A lone tryptophan stood out among the arginines and leucines of a largely helical site on the target, a bacterial DUF218 domain-containing protein.

Target sequence: MPSSDADLNTVARFLARRDELEPVDLIVLLGSSLLVTAKAAAEALDQGLADEILVSGGIGHSTPWLYESVRGCPDLNSIPVDGRPEAEIIADVLTVRHGVPAEKILIENRSTNCGSNALECKRLLADLGRSPRSLLLIQDPTMQRRTHASFERSWRGEAAPQFISHAPFVPEMVDGVLHPEDQWPFERFLSLLLGEIPRLQDAPAGYGPKGRDFIEHVDIPREVMDAHARVSTT

Starting nanobody (VHH): QVQLQESGGGLVQAGGSLRLSCAASGYTDGINVMGWYRQAPGKEREFVAAITRGGITRYADSVKGRFTISRDNAKNTVYLQMNSLKPEDTAVYYCAAFSIYPDGYRYWGQGTQVTVSS

Backbone model:
Amino acid sequence: MPSSDADLNTVARFLARRDELEPVDLIVLLGSSLLVTAKAAAEALDQGLADEILVSGGIGHSTPWLYESVRGCPDLNSIPVDGRPEAEIIADVLTVRHGVPAEKILIENRSTNCGSNALECKRLLADLGRSPRSLLLIQDPTMQRRTHASFERSWRGEAAPQFISHAPFVPEMVDGVLHPEDQWPFERFLSLLLGEIPRLQDAPAGYGPKGRDFIEHVDIPREVMDAHARVSTT
Amino acid sequence: QVQLQESGGGLVQAGGSLRLSCAASGYTDGINVMGWYRQAPGKEREFVAAITRGGITRYADSVKGRFTISRDNAKNTVYLQMNSLKPEDTAVYYCAAFSIYPDGYRYWGQGTQVTVSS
Repeated sequence: MPSSDADLNTVARFLARRDELEPVDLIVLLGSSLLVTAKAAAEALDQGLADEILVSGGIGHSTPWLYESVRGCPDLNSIPVDGRPEAEIIADVLTVRHGVPAEKILIENRSTNCGSNALECKRLLADLGRSPRSLLLIQDPTMQRRTHASFERSWRGEAAPQFISHAPFVPEMVDGVLHPEDQWPFERFLSLLLGEIPRLQDAPAGYGPKGRDFIEHVDIPREVMDAHARVSTT
Repeated sequence: QVQLQESGGGLVQAGGSLRLSCAASGYTDGINVMGWYRQAPGKEREFVAAITRGGITRYADSVKGRFTISRDNAKNTVYLQMNSLKPEDTAVYYCAAFSIYPDGYRYWGQGTQVTVSS
């Protein structure tokens, strides 16, 4: 059994935060290249976990990958992609593929990264006079934990909503094959997965309070740090 | 900004070997994955091989067993050893690098021509 598979899986399980689901005031679907996140949001809506979905994402690092994902799906060929913000494209996926009524979808399309997703969502909700007490956050599994910490950071010092994270799946390496298959090009998955630990570390180069202060502090278990070190160093 | 400079391309007879190199310069501290893609005339750019800083590798099925990717982290350089070359391997070969900063951004080199004659 390759030891790198086990170490990659240790990191993936930590990053792909999945809290216990419960009814919330609002589903927040964060932009990414993974169409399965839209499916997860539509399922949560259909199960009655909330009455609306706020889709958040402008143009950022995942945008070209989202364009490729949509173009690869024949059932989505009516959706224009070029030059469009992620949230608008993903809202179309919710309506075209998943049958979500347009009136149940709110759009935040100004953000360019995970940190600005949280801030722009907070701003939009305030502009709409909304004060949800609980939010279900759905994101690319590799970014789910950092997204949670970004939302906590955006409400620092205020009466914050309860945040519930739901990565749509936990990525798993089995005999050198990533499961579920065909979610990312493998080299992109590796870059995203292994890059998240340096971003989460609360150190000068990271995104925590001791560094860039984009997220709240995240405790990273020693076993996760050790697994990451084994696959990242020479 | 990251800059990628490929070298080592050329003309070779079928069955021969070539070794490509790609040196990264600029803000290289954040590069966590490097690799090779190729593009034949009239075709889309396709994945060839990738390697992480820690040595995890991936190959396209069409090159497994014939191509070997390796990396010298001290020189910020990735290599592609290409053995048992076939005319179907004729393409422009592009180096790629992925950076943590910004999240998963992909940089390209200018490409180097590999031509395999029958």

All structures and binding effects were computed, not measured. Numbering ran sequentially along each chain rather than by an antibody scheme. Each candidate was made by mutating the template, the best nanobody so far, and was compared with it.

## Candidate 1: position 103

Asp103→Trp in CDR3 gave a far poorer predicted binder. The aspartate had formed salt bridges with target Arg146 and Arg199, a hydrogen bond to Tyr207 and a backbone hydrogen bond to His61. The mutant could not be placed reliably, possibly because a bulky, neutral indole suited this basic patch badly.

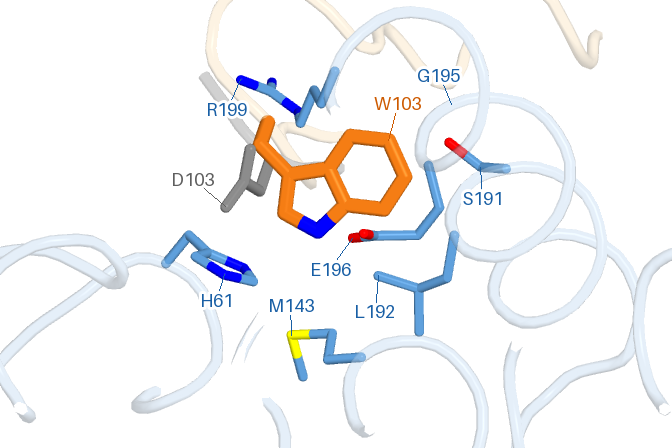
Asp103→Trp near target His61 and Arg199, with the old side chain gray, the new one orange and target residues blue. Here and below, any dashes link polar atoms that lie close in one sampled model; a bond that most other predictions lack is treated as absent in the text.

## Candidate 2: position 54

Gly54→Glu in CDR2 also made a much poorer predicted binder. The glycine had only grazed target Val231, Ser232 and Thr233. No dependable complex emerged, so crowding or lost backbone freedom remained conjectures.

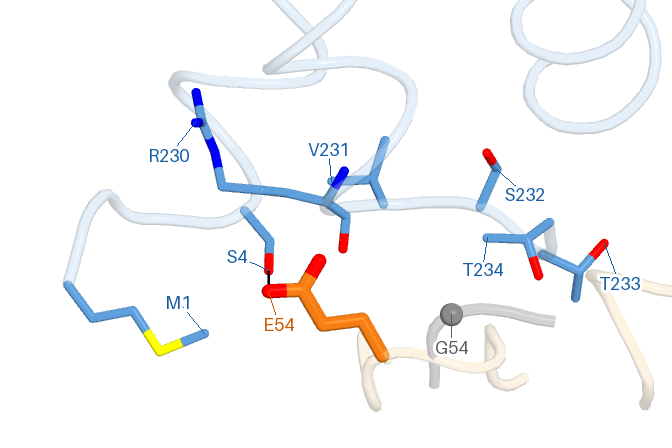
Gly54→Glu beside target Val231, Ser232 and Thr233.

## Candidate 3: positions 99 and 102

With Ser99→Asp and Pro102→Arg in CDR3, the nanobody was a far poorer predicted binder. Neither original residue had touched the target steadily, and the mutant's placement was uncertain, so contacts offered no explanation. The loop's shape may have changed.

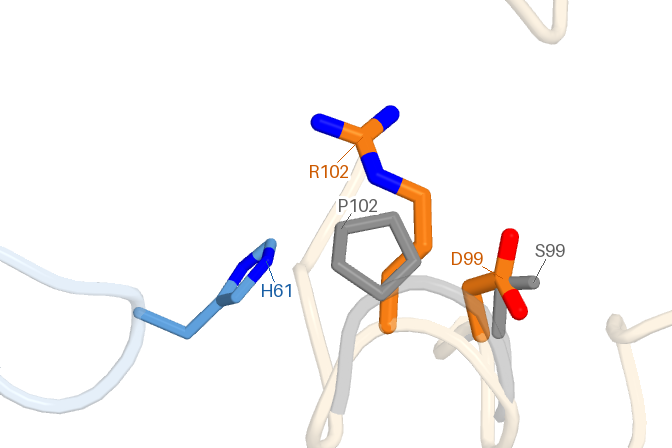
Ser99→Asp and Pro102→Arg with target His61.

## Candidate 4: positions 101 and 103

Pairing Tyr101→Val with Asp103→Thr produced a much poorer predicted binder. Binder Tyr101 had brushed target Pro198, Ala205 and Tyr207, while Asp103 had supplied a charge that threonine lacked. Without a trustworthy structure or separate mutations, neither could be singled out.

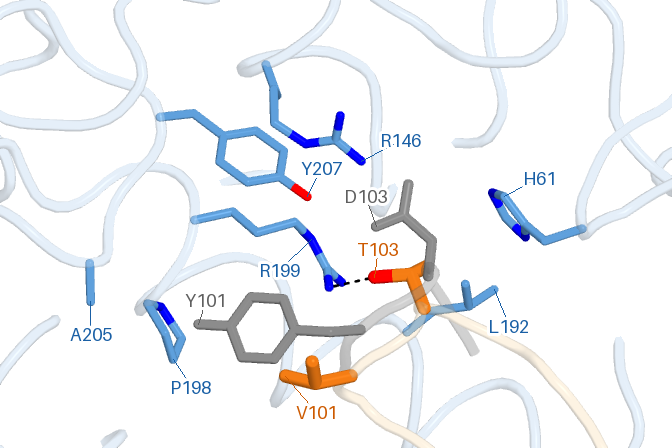
Tyr101→Val and Asp103→Thr near target Arg146, Pro198, Arg199 and Tyr207.

## Candidate 5: positions 100 and 103

Ile100→Val with Asp103→Tyr was a far poorer predicted binder. The CDR3 isoleucine had rested against target Gly195, Pro198 and Arg199. Valine offered less packing surface and tyrosine removed the negative charge. Either could have mattered, but the binding mode was unresolved.

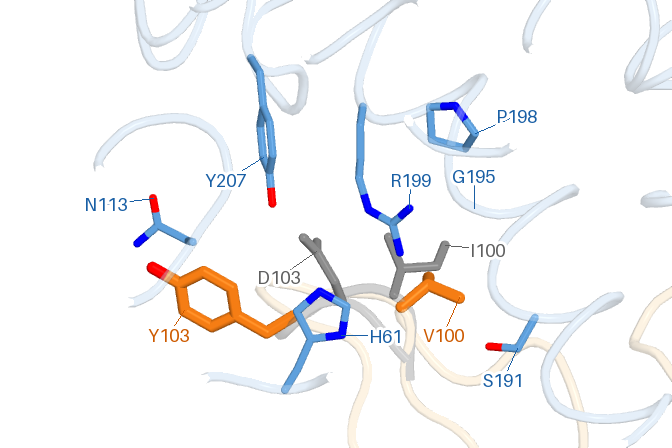
Ile100→Val and Asp103→Tyr laid onto the template's pose near target Gly195, Pro198 and Arg199.

## Candidate 6: positions 58 and 106

Arg58→Glu in CDR2 and Arg106→Gly in CDR3 together yielded a much poorer predicted binder. Binder Arg58 had hydrogen-bonded to the backbone of target Gly176 and leaned on Phe186, while binder Arg106 had lain against the site's tryptophan, Trp65. Neither replacement was likely to reproduce those contacts, though no reliable complex was available to check.

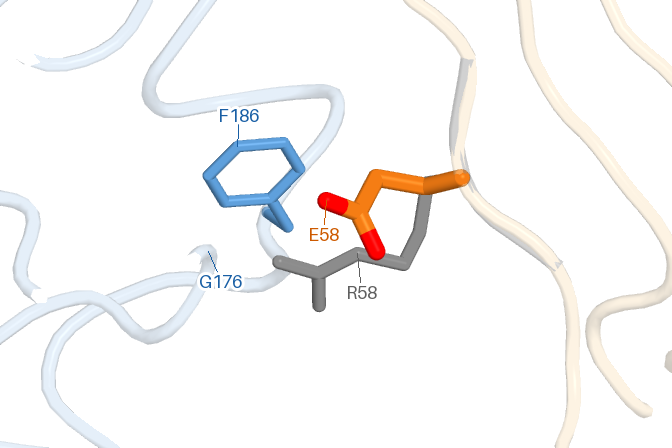
Arg58→Glu superimposed on the template's pose beside target Gly176 and Phe186.

## Candidate 7: positions 54 and 99

Gly54→Leu plus Ser99→Thr left a far poorer predicted binder. Both original residues had made little contact, and the mutant found no convincing orientation. Poor results with both glutamate and leucine hinted that binder position 54 favored glycine, although the threonine might have contributed.

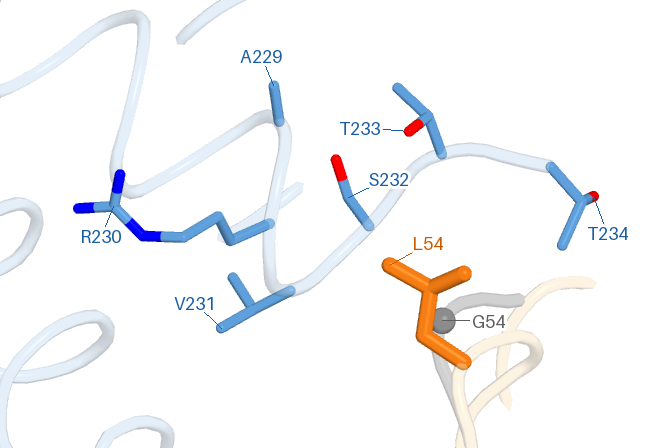
Gly54→Leu next to target Val231, Ser232 and Thr233.

## Candidate 8: positions 98 and 103

Phe98→Thr and Asp103→Glu in CDR3 gave a better predicted binder, which became the template. Threonine hydrogen-bonded to target Ser191 but gave up the ring's packing on Trp65 and Glu187. Glutamate kept the salt bridge to target Arg146 and the bond to Tyr207. It still touched His61 and Arg199, though without the former hydrogen bond and salt bridge.

Binder Tyr101 gained packing and a hydrogen bond at target Pro198, and binder Thr52 reached target Leu194. The longer acid may have let the loop settle differently, but this pair alone could not assign credit.

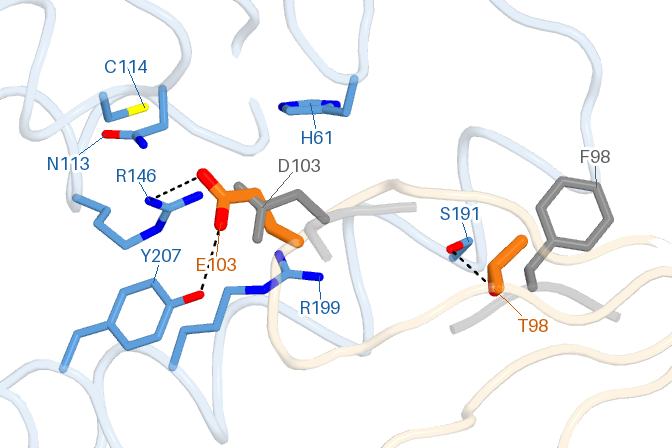
Phe98→Thr and Asp103→Glu among target Arg146, Ser191, Arg199 and Tyr207.

## Candidate 9: position 98

The reversion Thr98→Phe made a far better predicted binder and was carried forward as the template. The ring again spanned target Trp65, Glu187 and Ser191, apparently worth more than threonine's hydrogen bond. Binder Asn32 regained packing on target Ser191, while binder Thr52 left target Leu194. Only Asp103→Glu now distinguished the template from the start, isolating it as a favorable mutation.

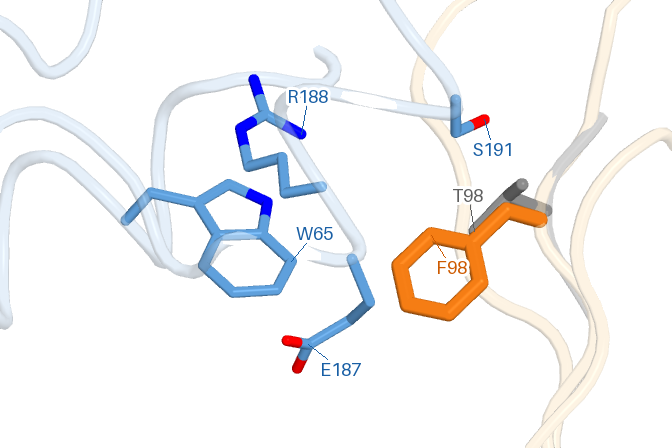
Thr98→Phe with target Trp65, Glu187, Arg188 and Ser191.

## Candidate 10: positions 33 and 104

Introducing Val33→Phe in CDR1 and Gly104→Trp in CDR3 resulted in a much poorer predicted binder. Valine had nestled against target Leu190 and Ser191, and the glycine's backbone had hydrogen-bonded to target Arg188. The mutant could not be positioned with confidence; perhaps one or both rings were too large to fit against this helix.

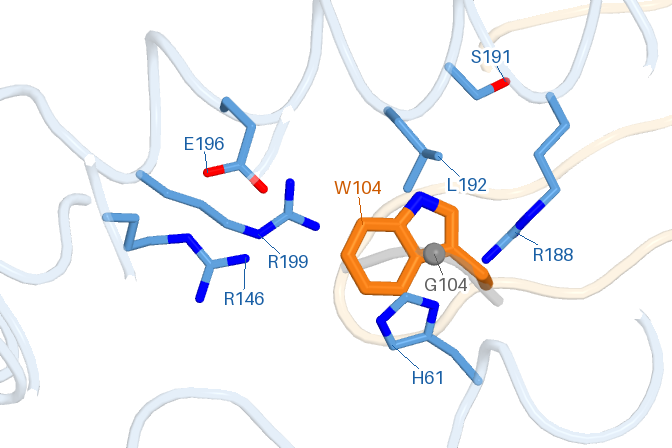
Gly104→Trp near target His61, Arg188 and Leu192.

## Candidate 11: positions 32 and 105

Asn32→Leu in CDR1 with Tyr105→Gln in CDR3 was a poorer predicted binder. Leucine traded asparagine's hydrogen bonds to the side chain and backbone of target Ser191 for packing on Leu194. Glutamine lost tyrosine's contact with target His61, and binder Gly104 lost its bond to target Arg188. The new hydrophobic contact apparently did not repay these losses.

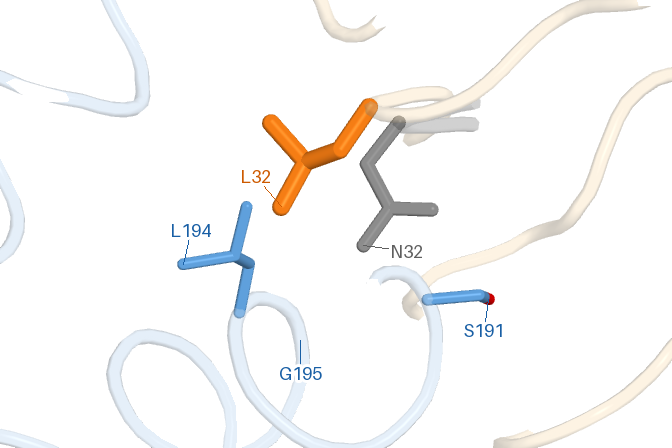
Asn32→Leu beside target Ser191, Leu194 and Gly195.

## Candidate 12: positions 56 and 105

Combining Ile56→Leu in CDR2 with Tyr105→His led to a poorer predicted binder. Isoleucine had touched target Ser4, Leu8 and Val231, whereas the differently branched leucine met Leu190, which binder Thr52 no longer contacted. Histidine made no steady contact in place of tyrosine's with target His61. Side-chain shape could have mattered at either position.

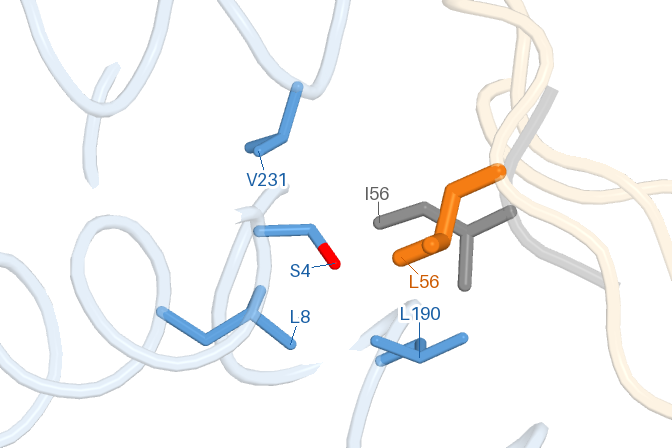
Ile56→Leu among target Ser4, Leu8, Leu190 and Val231.

## Candidate 13: position 98

Phe98→Glu alone made the nanobody a poorer predicted binder. Glutamate formed a salt bridge with target Arg188 and a hydrogen bond to Ser191, but the packing on Trp65 and Glu187 disappeared. Binder Asn32 and Tyr37 also lost some contact with target Ser191 and Glu187, respectively. As with threonine, polar bonds seemed an inadequate substitute for the aromatic ring.

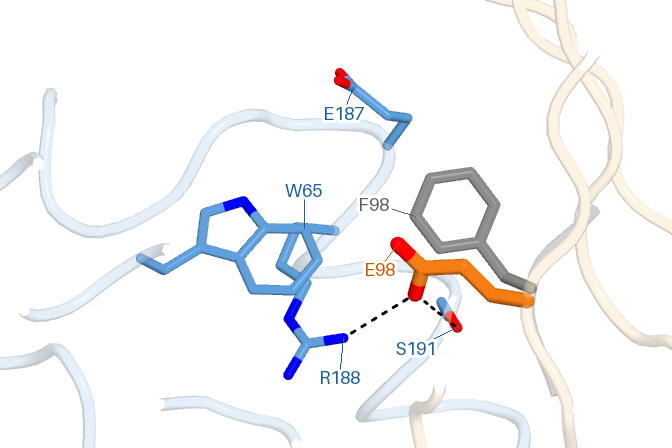
Phe98→Glu with target Trp65, Glu187, Arg188 and Ser191.

## Candidate 14: positions 53 and 104

Arg53→Ser in CDR2 and Gly104→Glu produced a far poorer predicted binder. Serine hydrogen-bonded to the backbone of target Ser232, which arginine had only skimmed. Glutamate replaced glycine's backbone bond to target Arg188 with a salt bridge and also contacted His61 and Leu192.

Binder Pro102 gained a backbone bond to target Tyr207, but binder Tyr101 lost its packing on target Pro198, Arg199 and Tyr207. Making room at position 104 may have displaced CDR3, although the serine's share was unknown.

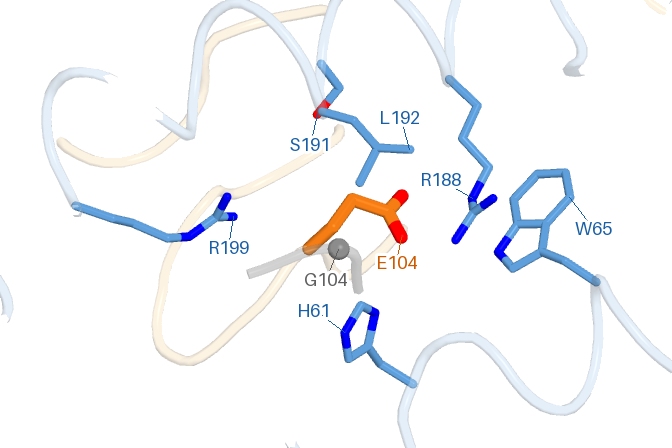
Gly104→Glu near target His61, Arg188 and Leu192.

## Candidate 15: positions 32 and 99

With Asn32→Ser and Ser99→Gly, the candidate was a poorer predicted binder. The shorter side chain at position 32 scarcely reached target Ser191 and lost the hydrogen bonds there, as leucine had. Glycine retained only a faint contact with target Arg199 and may have loosened the loop. Gains by binder Thr52 at target Leu194, and binder Tyr105 at target Gly60 and His61, evidently did not compensate.

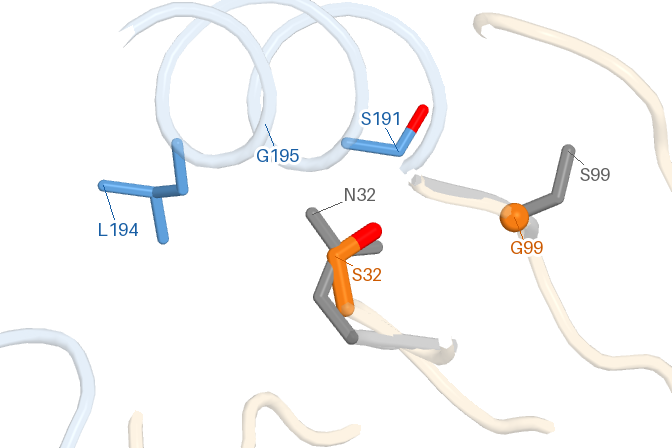
Asn32→Ser and Ser99→Gly beside target Ser191, Leu194 and Gly195.

## The final template

Candidate 9 was the best overall. It carried only Asp103→Glu and was a far better predicted binder than the start, with a confidently modelled interface.

Final sequence: QVQLQESGGGLVQAGGSLRLSCAASGYTDGINVMGWYRQAPGKEREFVAAITRGGITRYADSVKGRFTISRDNAKNTVYLQMNSLKPEDTAVYYCAAFSIYPEGYRYWGQGTQVTVSS

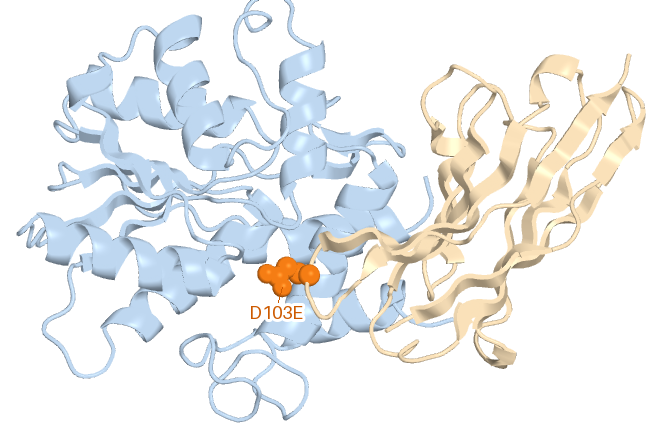
The whole final complex, with the target pale blue, the binder pale orange and the Asp103→Glu side chain as orange spheres.

## What the predictions favored

The clearest preferences lay in CDR3. At binder position 103, the predictions favored an acid, glutamate over aspartate, facing target Arg146, Arg199 and Tyr207. At position 98, they favored phenylalanine over threonine or glutamate beside target Trp65.

Paired mutations gave weaker support for keeping the binder's Asn32 to hydrogen-bond with target Ser191, and its aliphatic Val33, Ile56 and Ile100 for close packing. The same held for its aromatic Tyr101 and Tyr105 and its long Arg58 and Arg106. Framework Tyr37 and Phe47 contacted target Glu187 but were never varied.

The predictions argued against removing the charge at binder position 103, adding side chains at Gly54 or Gly104, and trading broad packing for new polar bonds, even a salt bridge.